The target was an FCP1 homology domain-containing protein from the Telluria group. The site combined short helical stretches with loops bearing acidic, polar and aromatic side chains.

Target sequence: MENDDDMRHDTRSLVFLDMDDVLCLDDVHHSGLLLKIFEQTIPDYPEMWQRLVDFGAAENLRQLHAEFKPVYVISSSWATYLDREQMCEALTRTQLQFVVQNLHAEWRTPRALSSSRRDEIEGWLEAHREPSQPFIIIDDSWSGTCLAHSPLALDGHVVLCRSGFGFTKKRLKEACRQLQRQGAVGGSAPRER

Starting nanobody: QVQLVESGGGLVQAGGSLRLSCAASGRTDIIFTMAWFRQAPGKEREFVAAVNREGGTNYADSVKGRFTISRDNAKNTVFLQMNSLKPEDTAVYYCAAGLSDKRSTNPAAYKYWGQGTQVTVSS

In silico complex, binder last:
């Protein structure tokens, strides 16, 4: 029995990860600059990378990762104009290497097949989700408008961040509860009570 | 890769109505947010309204209740219905399109811009 085949049937939790208004909160150094930098129409400069991702939001995502060790699928407009290599570079430059290291082979939701964030995510789930695989969607009330009262939300899969606040400690607790209710376990299971 | 063409501007009496249209062409599959900005002579360009693919909307306080933004995804067209127009609404109105699905009133979030259409409201 090969270990690689066993890992392909791994039922690790999935996190559908939005970037804007979840991790990227800065009004000046925001994702609108990314395409210009990668197209070389403006110079690459360190402050953009230092400010693009909110430190607090990233630390909360690190905490989620430490507990559940999920696999990430990028559910963001960034994936429309960045390829995988560019996305991984942006994630690395913003100190999110753990997302890069745990990115799903089908790393992004479909861009060309959907009119809504919900359709994009449901399409990915239908095509690639392992049976009974736990998952959550971390999005915001602007890009995730259609998620708020969807069957996905009612079934406990959606965490919606507020505009301007992003992935707070409160949203982290909500994400953890939703994964726990689905029976998700990470690299170290919590003590039973 | 994206072109935006505004239409529907013109001269209108105070209290009147006007409907602006903006047609997008080219790589419209990468457009997530469409918006209207306006610029009066001697002033900075200011946010008016935005709509995302799913119909979520955001309005500047100065136009709430009077202006309605809408979007026809099949025709890649955004509209701005402007009611109860005031002389202070006089400006060049610009259509803008953004790759970022961030809720933003900052022009830097919008990569593609139209040439603008003049709206003049006389008293």

Residues are numbered sequentially along each chain, not by an antibody scheme. Every structure and binding outcome here was computed rather than measured.

## Design 1: K102->A

Binder K102, in CDR3, lay against target D20 and formed a salt bridge with D21. The K102->A variant was predicted to bind about as tightly as the starting nanobody, which remained the current lead. Alanine still touched D20, and its backbone hydrogen-bonded to target W142, perhaps offsetting the lost charge pair.

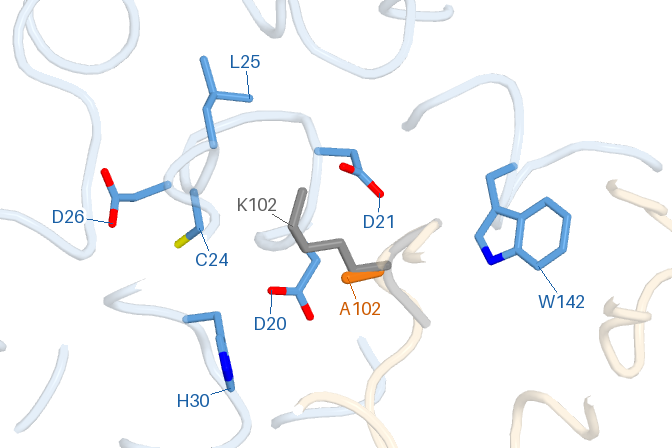
K102->A near target D20, D21 and W142, with the old side chain gray, the new one orange and target residues blue. The close-ups each come from a single predicted structure, whose polar contacts are dashed; the text follows the consensus of the predictions, so the two can differ.

## Design 2: N106->T

Binder N106, in CDR3, hydrogen-bonded to the backbone of target D27. With N106->T, modelled binding held steady, and the mutation was not kept. Threonine only grazed target D27 and H30, suggesting that the original bond contributed little.

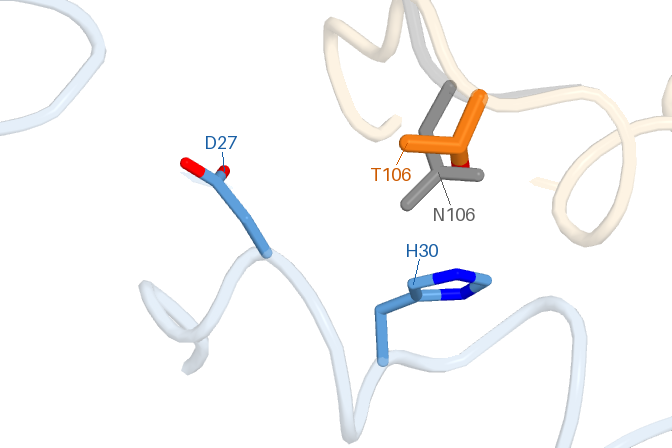
N106->T beside target D27 and H30.

## Design 3: N106->K

The same asparagine, bonded to the target D27 backbone, was next changed to lysine. N106->K was predicted to be neutral for binding, leaving the current lead in place. Lysine rested against D27 but formed no salt bridge, which may be why the opposite charges brought no gain.

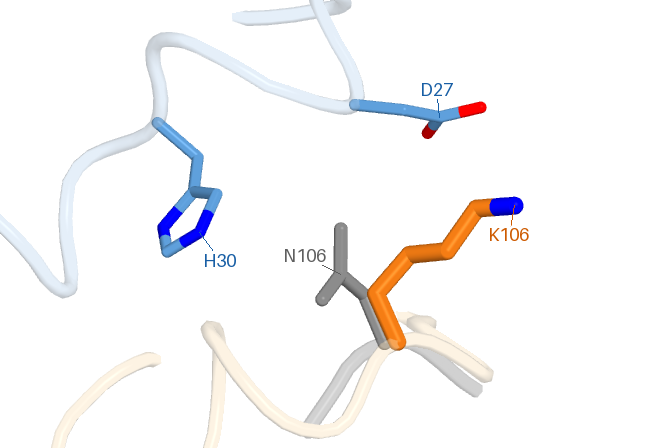
N106->K beside target D27 and H30.

## Design 4: G56->S

Binder G56, in CDR2, made only glancing contact with target W142 and T145. After G56->S, predicted binding moved sharply upward, and this design became the current lead.

Serine sat against W142 and hydrogen-bonded to its backbone, plausibly anchoring a loop that glycine had left flexible. Elsewhere, binder R27 gained a salt bridge with target E39 while binder D101 lost one with target R117, so the benefit may not have been purely local.

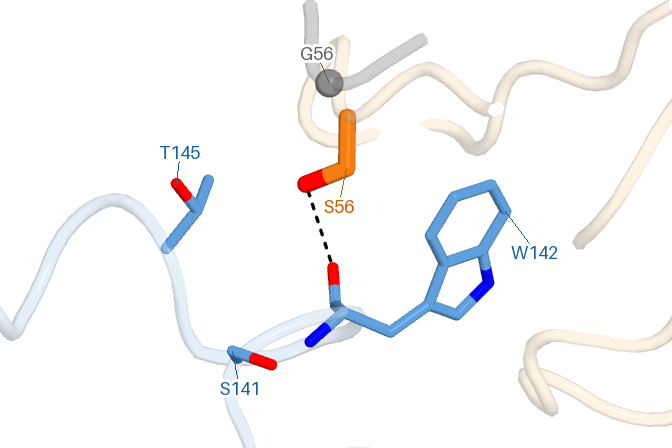
G56->S with target S141, W142 and T145.

## Design 5: A109->V

Binder A109, in CDR3, scarcely reached target D27 and H30. A109->V made the nanobody a tighter binder in the prediction and joined G56->S in the current lead. The larger valine leaned on D27, and binder K102 gained hydrogen bonds with target D26 and W142. The added bulk probably helped seat CDR3 against the acidic loop.

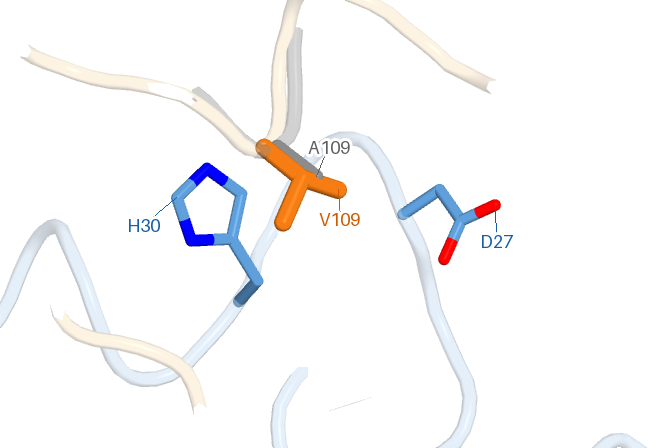
A109->V next to target D27 and H30.

## Design 6: D101->S

Binder D101, in CDR3, hydrogen-bonded to target W142 and, through its own backbone, to target D20. The D101->S variant was predicted to bind less tightly than the current lead and was dropped. Serine added a bond to D20 but lost the one to W142, and binder F32 slipped off target T80 and Y81. Aspartate's longer reach may have held both loops in position.

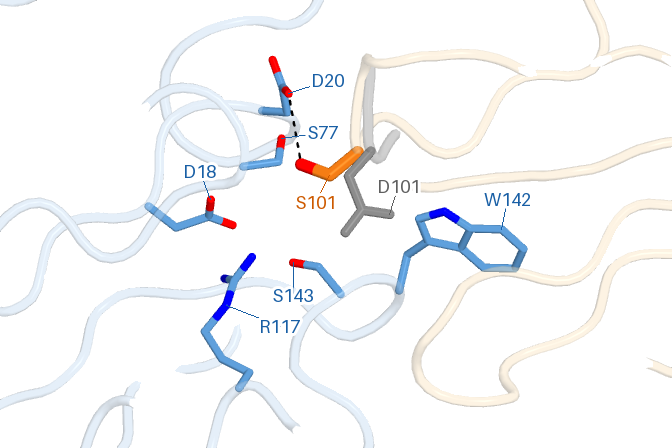
D101->S among target D20, S77, W142 and S143.

## Design 7: N58->I

Binder N58, in CDR2, rested on target W142. When N58->I was tried, computed binding stayed level, and the current lead stood. Isoleucine also touched W142, so this contact apparently did not depend on a polar side chain.

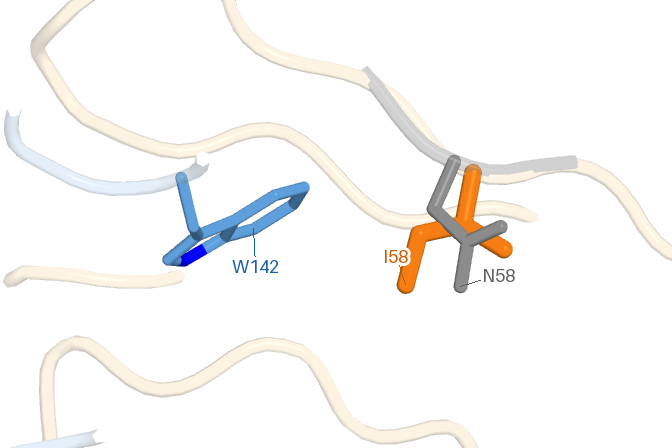
N58->I beside target W142.

## Design 8: F32->M

Binder F32, in CDR1, lay across target S77, T80 and Y81. F32->M was modelled as neutral relative to the current lead and was not adopted. Methionine kept S77 and T80 but lost Y81. Its long, flexible side chain probably covered enough of the surface to stand in for the ring.

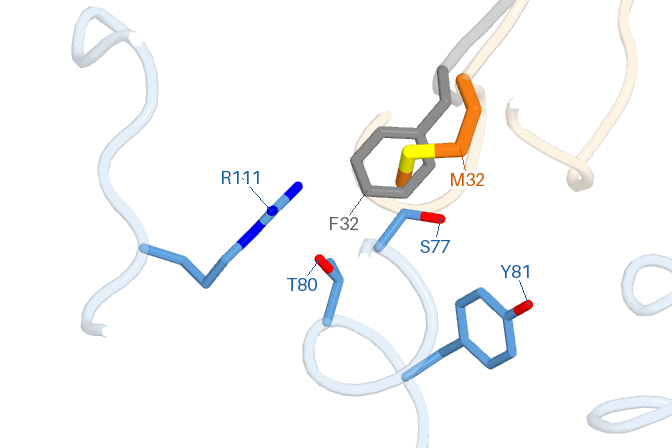
F32->M with target S77, T80 and Y81.

## Design 9: S100->G

Binder S100, in CDR3, hydrogen-bonded to target H30, S31 and the G32 backbone. Per the model, binding moved downward after S100->G, so serine stayed. Glycine, lacking a hydroxyl, merely brushed target D20, S31 and S77. The lost bonds and a more flexible backbone were the likely costs.

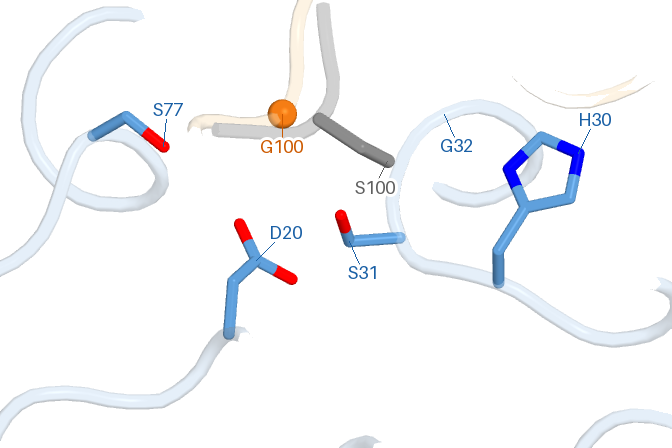
S100->G near target H30, S31 and G32.

## Design 10: T33->L

Binder T33, in CDR1, hardly touched target W142. T33->L left predicted binding neither tighter nor looser and was not carried forward. Leucine did settle against W142, and the contacts did not explain why this brought no benefit.

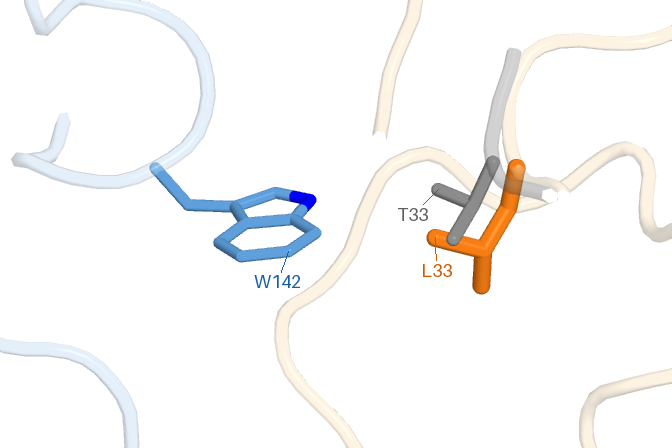
T33->L beside target W142.

## Design 11: N52->F

Binder N52, in CDR2, lay against target W142 and hydrogen-bonded to its backbone. The N52->F variant was predicted to bind far less tightly than the current lead and was discarded. Phenylalanine touched target W142 and S143 but could not supply the hydrogen bond. Binder D101 also lost its bond to W142 and came near the like-charged target D18, suggesting that the bulky ring disturbed CDR3.

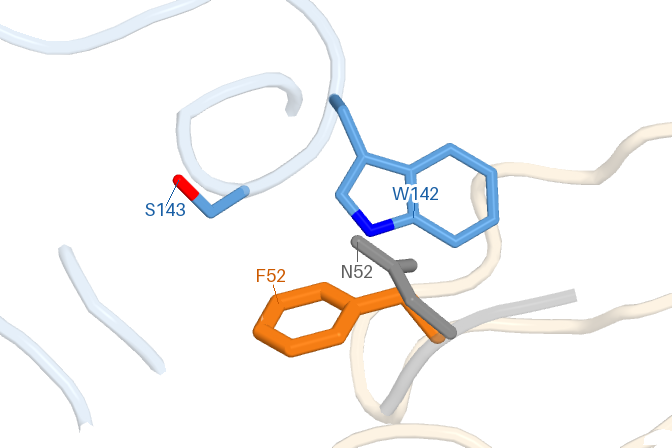
N52->F with target W142 and S143.

## Design 12: L99->I

Binder L99, in CDR3, contacted target G32 and L35. With L99->I, modelled binding rose, and the mutation entered the current lead. Isoleucine kept G32 and exchanged L35 for target Y81, while binder S100 gained a hydrogen bond to the target S31 backbone. Branching closer to the main chain may have fitted this helical surface better.

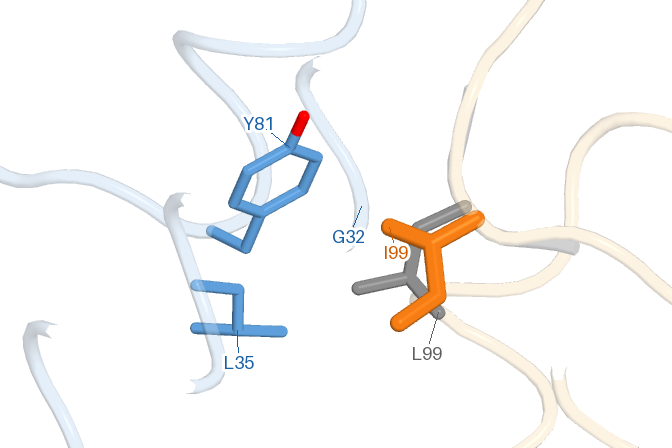
L99->I among target G32, L35 and Y81.

## Design 13: N52->M

In the updated lead, binder N52 still touched target W142 and bonded to its backbone. N52->M was predicted to be strongly detrimental and was not kept. Like phenylalanine, methionine contacted target W142 and S143 without the hydrogen bond. Since a flexible chain also fared badly, the position probably needed a compact polar group.

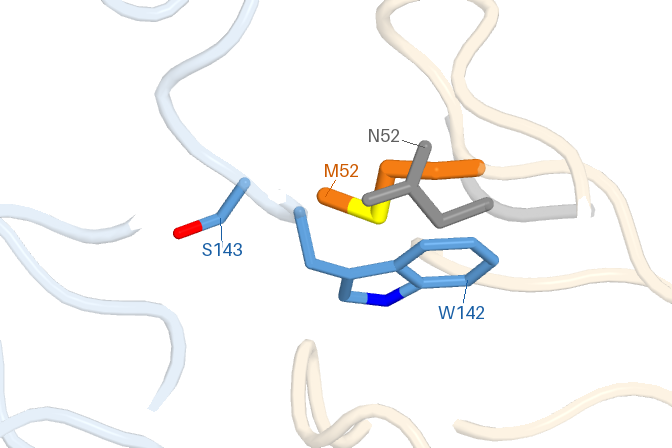
N52->M with target W142 and S143.

## Design 14: F32->L

Binder F32 still spanned target S77, T80 and Y81. After F32->L, computed binding fell steeply, and the current lead was retained. Leucine held only S77, and binder I99 also lost Y81. Methionine, tolerated in an earlier lead, had kept T80, so leucine's shorter reach was a plausible cause.

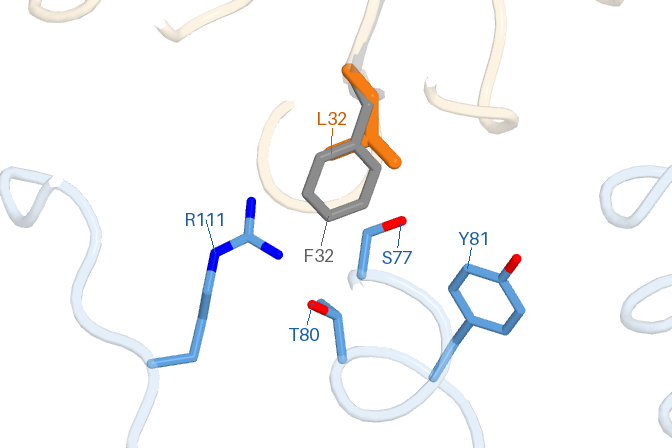
F32->L with target S77, T80 and Y81.

## Design 15: D101->S

D101->S was tried again, now alongside binder I99, with the aspartate still bonded to target D20 and W142. It made the nanobody a looser binder in the prediction and was left out. Serine bonded to target D20 and S77 but not W142, and binder F32 again lost target T80 and Y81. The new hydrogen bonds apparently could not make up for those losses.

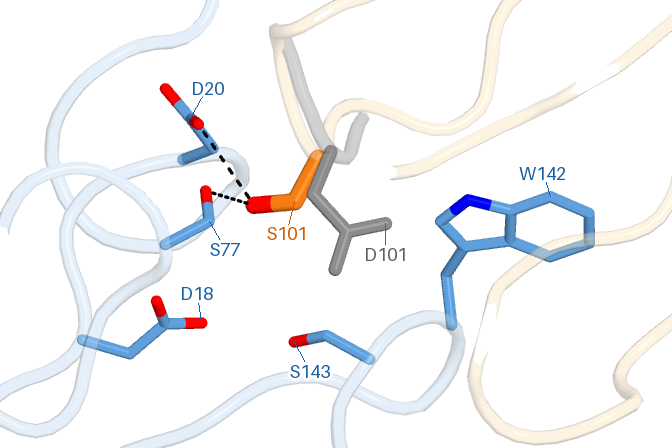
D101->S among target D18, D20, S77 and W142.

## Final design

The best design carried G56->S, L99->I and A109->V, and was predicted to bind far better than the starting nanobody.

Final sequence: QVQLVESGGGLVQAGGSLRLSCAASGRTDIIFTMAWFRQAPGKEREFVAAVNREGSTNYADSVKGRFTISRDNAKNTVFLQMNSLKPEDTAVYYCAAGISDKRSTNPAVYKYWGQGTQVTVSS

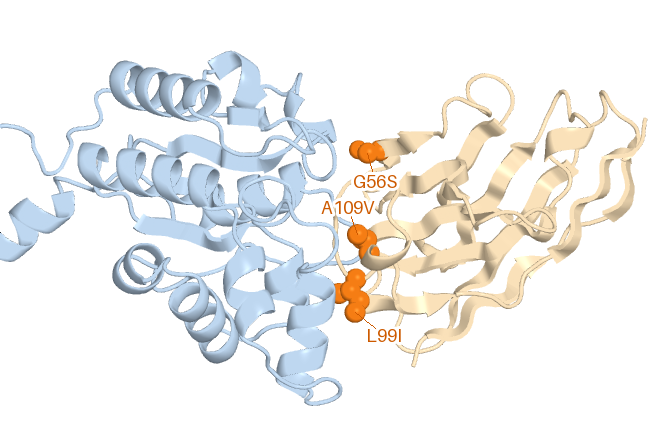
The final complex, with the target pale blue, the binder pale orange and the side chains from G56->S, L99->I and A109->V as orange spheres.

## What the target wanted

The predictions favored compact polar side chains around target W142: binder N52 and S56 bonding to its backbone, and D101 bonding to it from CDR3. Hydrophobic replacements nearby gained nothing at binder positions 33 and 58 and were very costly at 52.

On the target helices, they favored a hydroxyl at binder position 100 for H30, S31 and G32, isoleucine at 99 for G32 and Y81, and a hydrophobic side chain at 32 long enough to reach T80. Beside target D27, valine was preferred to alanine at binder position 109, while positions 102 and 106 tolerated the mutations tried in the starting nanobody. The changes to avoid, by these predictions, were large nonpolar residues at binder position 52 and shortening F32 to leucine, S100 to glycine or D101 to serine.